Scientist: The target is a putative pterin-4-alpha-carbinolamine dehydratase from Chlorobiales.

Target sequence: MKTPLLSDSEIQQQLASLNGWTINGTVLEKKFSFVYKQGEPSPFMRGLFLVERIASLAEAADHHPDITLTYPAVTVQLTTHDSGGLTEKDFALAKRIDLIG

Starting binder: SRSTLEDLRLLLYGIASAIRESLLEFVRENKERPAPNPIVVPDREGEEVEIRVDSASFEVDGDVASVRIRHRGFVFEARKDGDRAEIRLSKRN

The predicted pose of the binder on its target:
């Protein structure tokens, strides 16, 4: 059973409620950039912590992004491979990721 | 036995630590032997932990080091080329 693809209008509505996500073809993507701040963990460690938290959310949702850690940034890419595009699963996980804060 | 999520956390920390320390040295120490399994990485306390994975490969080409690990549907890929480093985590079911 495949999750239905979202229409273009549904995608735009969902995207408007997100912070900093873009669409590249059939992929919903966000880049999280870190800068050195005295008194905080290094950008390397902050990126690693983010990847760990996203992986935990993905396991709970049984829906997994591609995650790329390139010092000092984390890029998260979401799509629903079985459906061939963007579905409610992609946007639901993106919303939860935005709440990590 | 550890859950998949705990194994992922340990692999992420261990690979990320290797990138920070010297991925090239880590790969060179491992490429001249059969790919290690279990993989041994330090945890946050500095204790060595063993992680049995589905497969691992280590490659060195000049000063470029790369690692690919498959574990319970996850693919970890790490590459360091000079000052550029990348870790990619994906899952394919």
């Amino acid at each position: 059973m495949k999750t239905p693809l979202l229409s273009d209008s549904e995608i735009q509505q969902q995207l408007a409620s997100l912070n900093g996500w873009t669409i590249n073809g059939t992929v919903l993507e966000k880049k999280f950039s870190f800068v050195y701040k005295q008194g905080e963990p290094s950008p390397f460690m902050r990126g690693l912590f983010l990847v760990e938290r996203i992986a935990s959310l993905a396991e709970a949702a049984d829906h997994h992004p591609d995650i790329t850690l390139t010092y000092p940034a984390v890029t998260v890419q979401l799509t629903t491979h079985d459906s061939g595009g963007l579905t409610e699963k992609d946007f639901a996980l993106a919303k939860r990721i935005d709440l990590i804060g | 036995s550890r859950s998949t999520l705990e194994d992922l956390r340990l692999l992420l920390y261990g690979i990320a630590s290797a990138i920070r320390e010297s991925l090239l040295e880590f790969v060179r120490e491992n490429k001249e032997r059969p790919a290690p399994n279990p993989i041994v990485v330090p945890d946050r306390e500095g204790e060595e932990v063993e992680i049995r994975v589905d497969s691992a490969s280590f490659e060195v080409d000049g000063d470029v080091a790369s690692v690919r690990i498959r574990h319970r549907g996850f693919v970890f890929e790490a590459r360091k080329d000079g000052d550029r480093a990348e870790i990619r985590l994906s899952k394919r079911n």

Colleague: Every structure and effect here comes from computational prediction, with no binding measurements behind it.

Scientist: What do A16V and A85M do to the binder?

Colleague: Together they are predicted to be harmless. Helix residue 16 keeps target Phe44 and adds Leu48, while strand residue 85 goes from grazing target Leu69, Thr70 and Tyr71 to resting against Phe44. Binder Arg9 loses target Glu52. The starting design remains our template, the best so far.

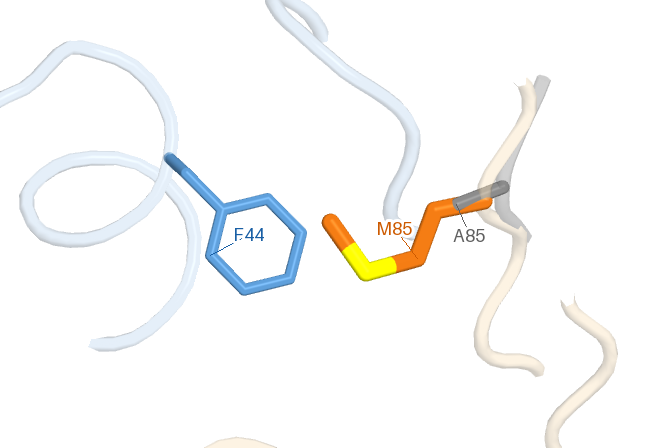
A85M beside target Phe44, with the old side chain gray, the new one orange and the target blue. Only one of the repeated predictions is pictured each time, with dashes for its possible hydrogen bonds; the description keeps to bonds found in a majority of the models.

Scientist: And E45Q?

Colleague: Predicted affinity holds level, so the template stays. Neither side chain engages the target steadily from this loop, although binder Arg9 and Tyr13 lose target Glu52 and Met45, respectively.

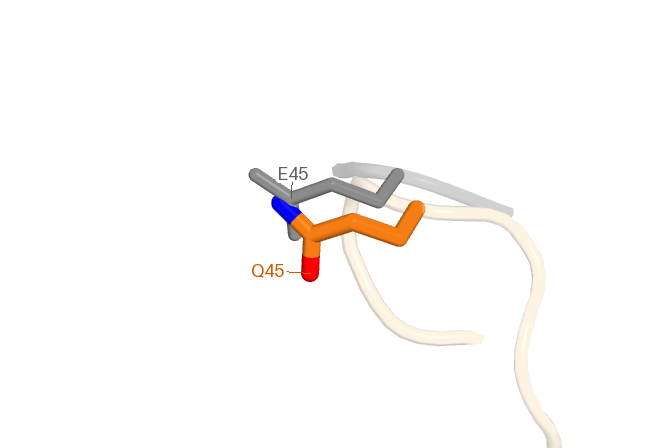
E45Q, with no target residue close enough to draw.

Scientist: What about I87S with K91Q?

Colleague: Predicted binding is far weaker. In the template's sixth strand, Ile87 meets target Leu69 through both its side chain and a backbone hydrogen bond, and Lys91 lies against target His64. The mutant cannot be placed reliably. Losing a hydrophobic anchor may be responsible, but the mutations aren't separated.

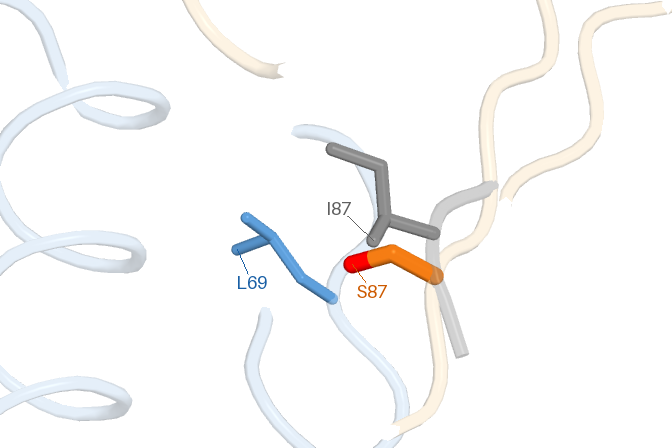
I87S beside target Leu69.

Scientist: How does R9N fare?

Colleague: It is predicted to improve binding, and becomes the template. Arginine in the first helix leans on target Glu52, which the shorter asparagine only brushes. Binder Arg20 gains target Met45, while binder Ala16 loses target Phe44. These shifts don't readily explain the gain.

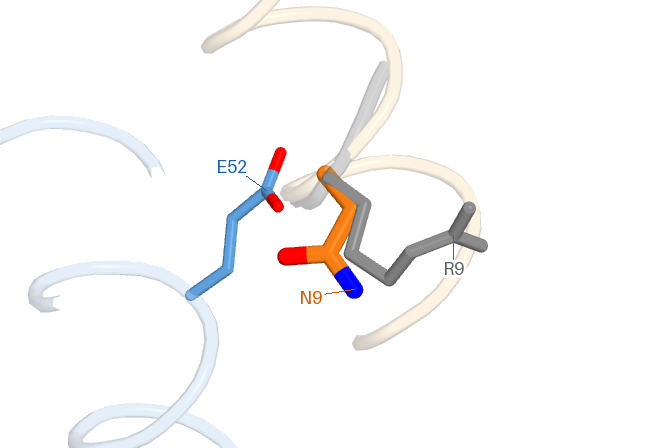
R9N beside target Glu52.

Scientist: What happens with F74W?

Colleague: Predicted affinity rises, and Trp74 is carried forward. In the fifth strand, phenylalanine contacts target His64. Tryptophan also covers target Ala55 and Glu59, hydrogen-bonding to the latter, and binder Lys91 gains a salt bridge to that glutamate. The larger ring and its NH plausibly suit this partly polar patch.

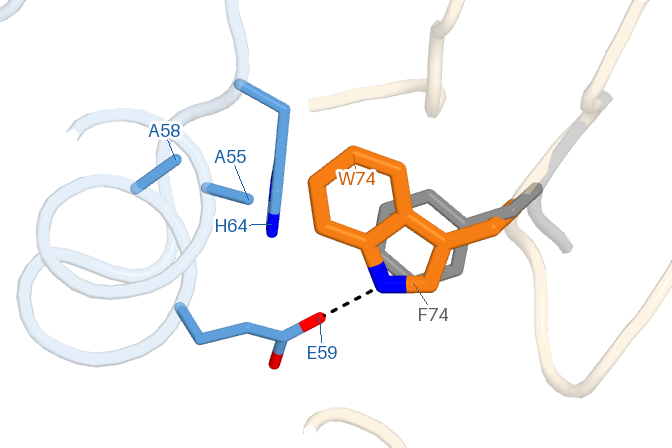
F74W among target Ala55, Ala58, Glu59 and His64.

Scientist: And L12I with I87Y?

Colleague: The pair is predicted to be harmful and is dropped. Helix residue 12 keeps target Leu48 but loses Val51. Binder Tyr87 preserves both interactions with target Leu69, but its neighbour Glu86 loses target Thr70. Either new shape could fit less well.

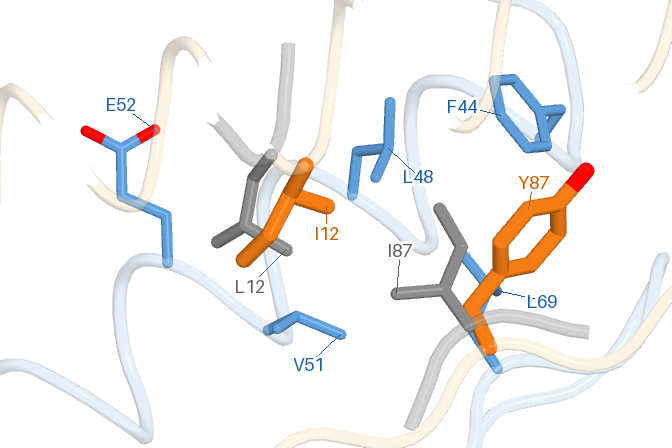
I87Y and L12I with target Phe44, Leu48, Val51, Glu52 and Leu69.

Scientist: What does R20W do?

Colleague: Predicted binding is about the same, and the template stands. Arginine here on the helix only skims target Met45, and tryptophan finds no lasting partner despite its size.

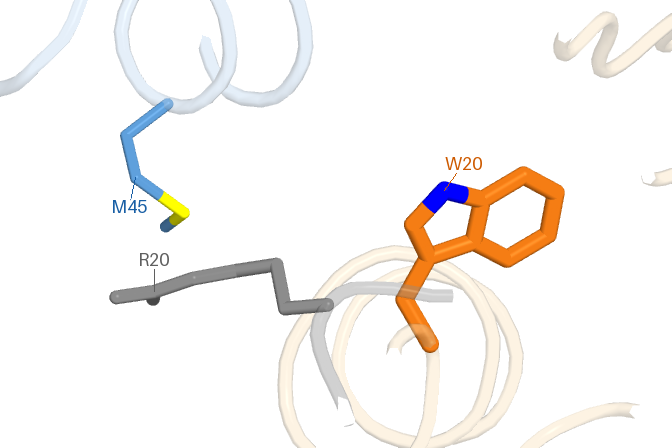
R20W near target Met45.

Scientist: How about W74S, R88Q, K91Q and N93H?

Colleague: Predicted affinity falls sharply. Serine loses all of Trp74's target contacts. The glutamines touch target Thr68 and His64, but the salt bridges to Asp66 and Glu59 disappear. The binder's terminal His93 gains a hydrogen bond to target His81, apparently too little compensation. None is kept.

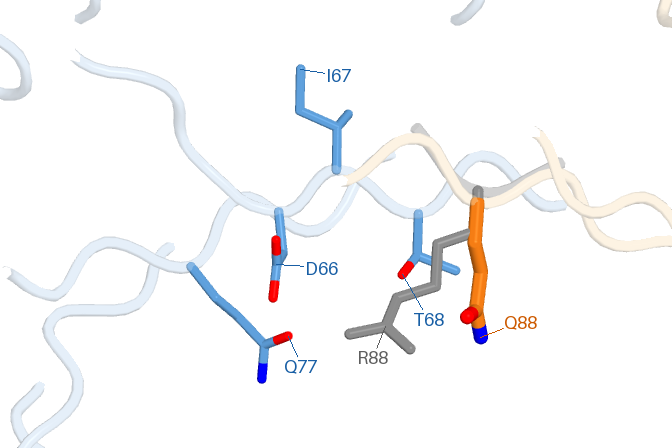
R88Q with target Asp66, Ile67, Thr68 and Gln77.

Scientist: And N9D, S22D, E32R and W74F?

Colleague: This set is predicted to be harmless, leaving the template unchanged. Binder Asp9 puts negative charge near target Glu52, while binder positions 22 and 32 stay off the interface. Phenylalanine keeps target Glu59 and His64 but loses Ala55 and the hydrogen bond. The contacts don't explain the tie, but tryptophan appears dispensable in this combination.

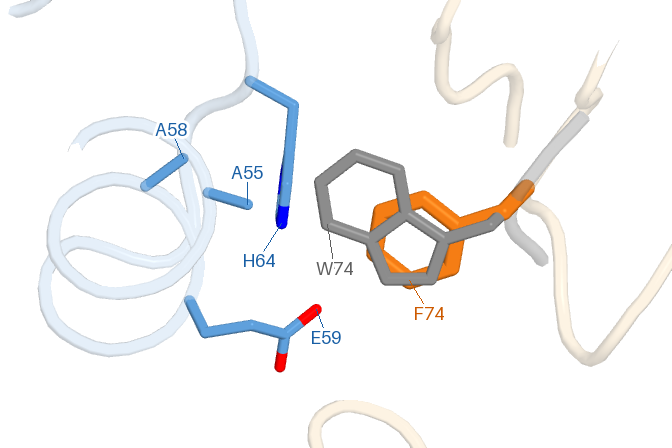
W74F among target Ala55, Ala58, Glu59 and His64.

Scientist: What about I87A alone?

Colleague: It is predicted to impair binding severely, so Ile87 stays. Alanine retains the backbone hydrogen bond to target Leu69 but loses the packing against it. This suggests that strand pairing needs a substantial hydrophobic side chain here.

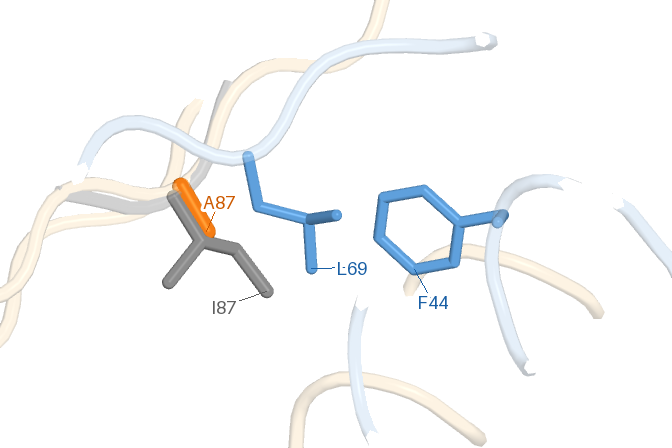
I87A beside target Phe44 and Leu69.

Scientist: What comes of R20E, F76I, A85P and R88K?

Colleague: Predicted binding is stronger, and all four enter the template. Where arginine scarcely reached, binder Glu20 hydrogen-bonds to target Ser42 and lies against Phe44 and Met45. Binder Pro85 nestles against target Phe44 and Tyr71, replacing alanine's glancing contacts. Binder position 88 trades its salt bridge with target Asp66 for contact with Thr68, and position 76 stays off the interface. Binder Leu12 loses target Leu48 and Val51. Better burial of the target's aromatic Phe44 may explain the gain, though no mutation can be singled out.

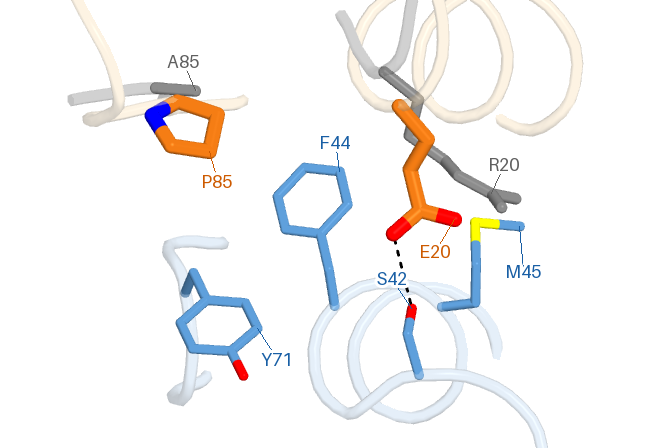
A85P and R20E with target Ser42, Phe44, Met45 and Tyr71.

Scientist: And I19R, E86M, I87A and S90P?

Colleague: They are predicted to be very harmful and are discarded. No dependable binding arrangement emerges. In the template, Ile19 and Ile87 meet target Phe44, Glu86 meets target Thr68 and Thr70, and Ser90 makes only faint contact. I87A was already damaging alone. Arginine beside a hydrophobic patch, or proline within the pairing strand, could add to that.

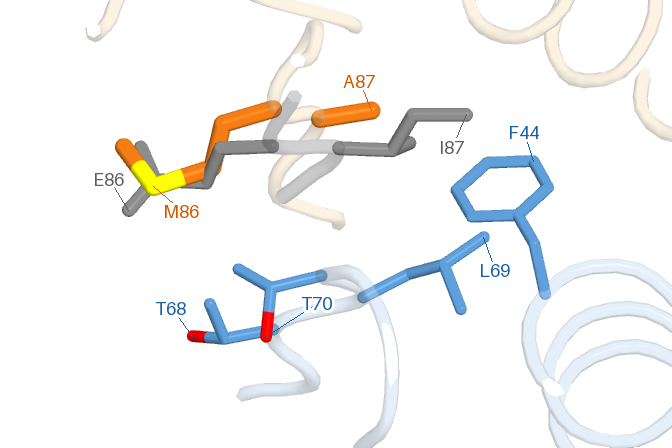
I87A and E86M with target Phe44, Thr68, Leu69 and Thr70.

Scientist: How do Y13I, E20I, K88R and L89Y fare?

Colleague: Predicted binding is much weaker, so the template holds. Helix position 13 gives up close packing with target Met45 and Leu48, and position 20 loses its hold on target Ser42, Phe44 and Met45. On the strand, Arg88 still meets target Thr68, and Tyr89 keeps target Ile67 while adding Val51. The helix losses seem the likelier cause.

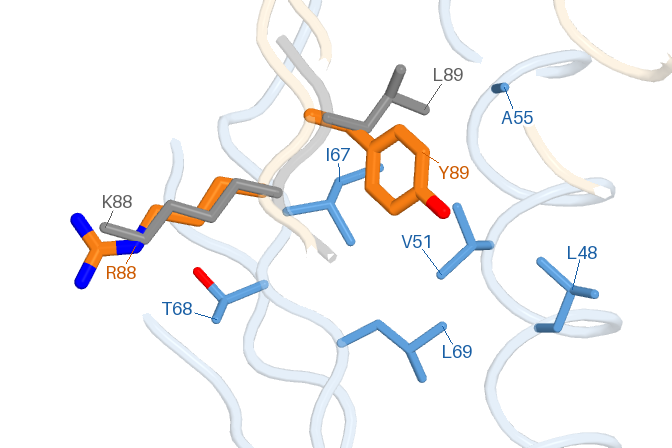
L89Y and K88R with target Leu48, Val51, Ala55, Ile67, Thr68 and Leu69.

Scientist: What about N9Y, A16M, I19L and E86D?

Colleague: Predicted affinity falls, and the mutant is set aside. Binder Tyr9 adds target Leu48 and Phe49, and position 16 exchanges target Met45 for Leu69. However, Leu19 loses target Phe44, Asp86 loses target Thr68, and binder Glu20 loses target Ser42 and Met45. The bulkier residues may shift how the helix sits.

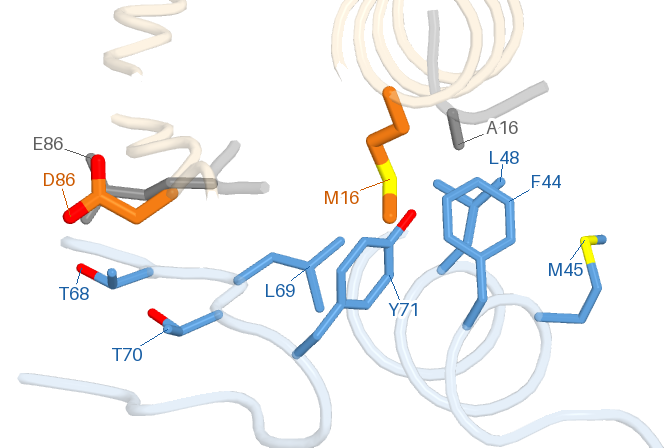
A16M and E86D with target Phe44, Met45, Leu48 and Thr68 through Tyr71.

Scientist: And L8Y?

Colleague: It is predicted to be harmless, but isn't adopted. Tyrosine on the helix settles against target Ala55, which leucine hardly reaches. Binder Leu12 regains target Leu48, while binder Lys88 loses target Thr68.

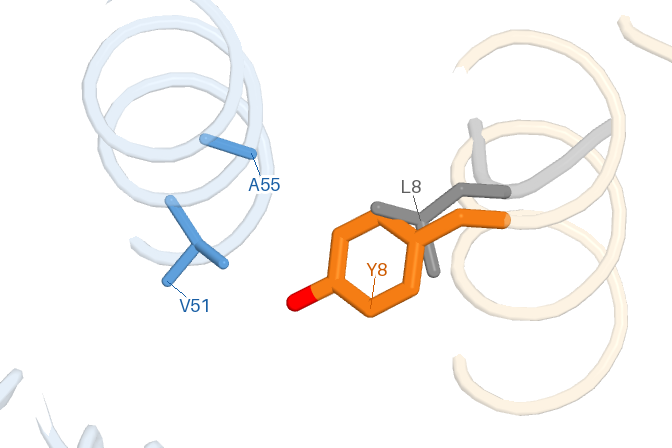
L8Y beside target Val51 and Ala55.

Scientist: What do I39V and E47R do?

Colleague: They are predicted to be helpful, and both join the template. These positions in the binder's first two strands have no stable target contact before or after, and binder Arg44 leaves target Phe49. The contacts leave this gain unexplained.

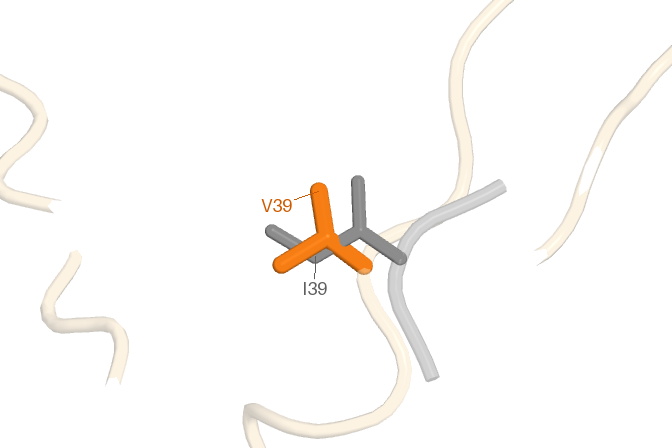
I39V, with no target residue near enough to show.

Scientist: And R52E?

Colleague: Predicted affinity is essentially unchanged, so the template stays. This binder loop position doesn't engage the target with either charge.

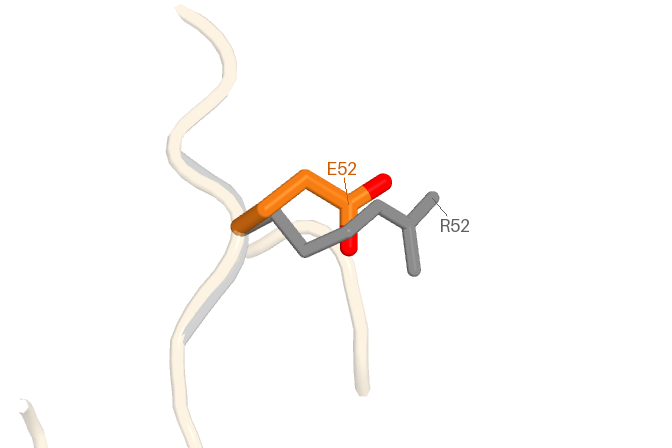
R52E, with no target residue within drawing distance.

Scientist: Which design is best overall?

Colleague: The one carrying R9N, R20E, I39V, E47R, F74W, F76I, A85P and R88K. Its predicted binding is far stronger than the starting design's, and its interface is modelled confidently.

Final binder: SRSTLEDLNLLLYGIASAIEESLLEFVRENKERPAPNPVVVPDREGREVEIRVDSASFEVDGDVASVRIRHRGWVIEARKDGDRPEIKLSKRN

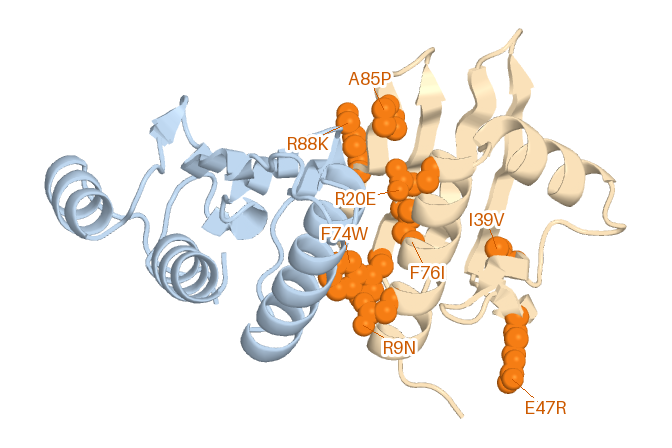
The final complex, with the target pale blue, the binder pale orange and side chains that differ from the start as orange spheres.

Scientist: So what does this target want from a binder?

Colleague: The predictions favor a strand whose positions 87 and 89 pair with the backbones of target Leu69 and Ile67. Isoleucine at 87 has the clearest support: alanine is harmful alone, as are mutants containing serine or tyrosine. Binder position 74 suits an aromatic ring against target Glu59 and His64, preferably tryptophan, with binder Lys91 supplying a salt bridge.

They also favor covering the target's hydrophobic Phe44, Met45 and Leu48 with binder Tyr13, a small residue at 16, Ile19 and Pro85, while Glu20 hydrogen-bonds to target Ser42. That evidence comes mostly from combined mutations. Avoid shrinking Ile87, stripping the ring and charges from the binder's contacting strands together, or adding helix bulk at the expense of existing contacts.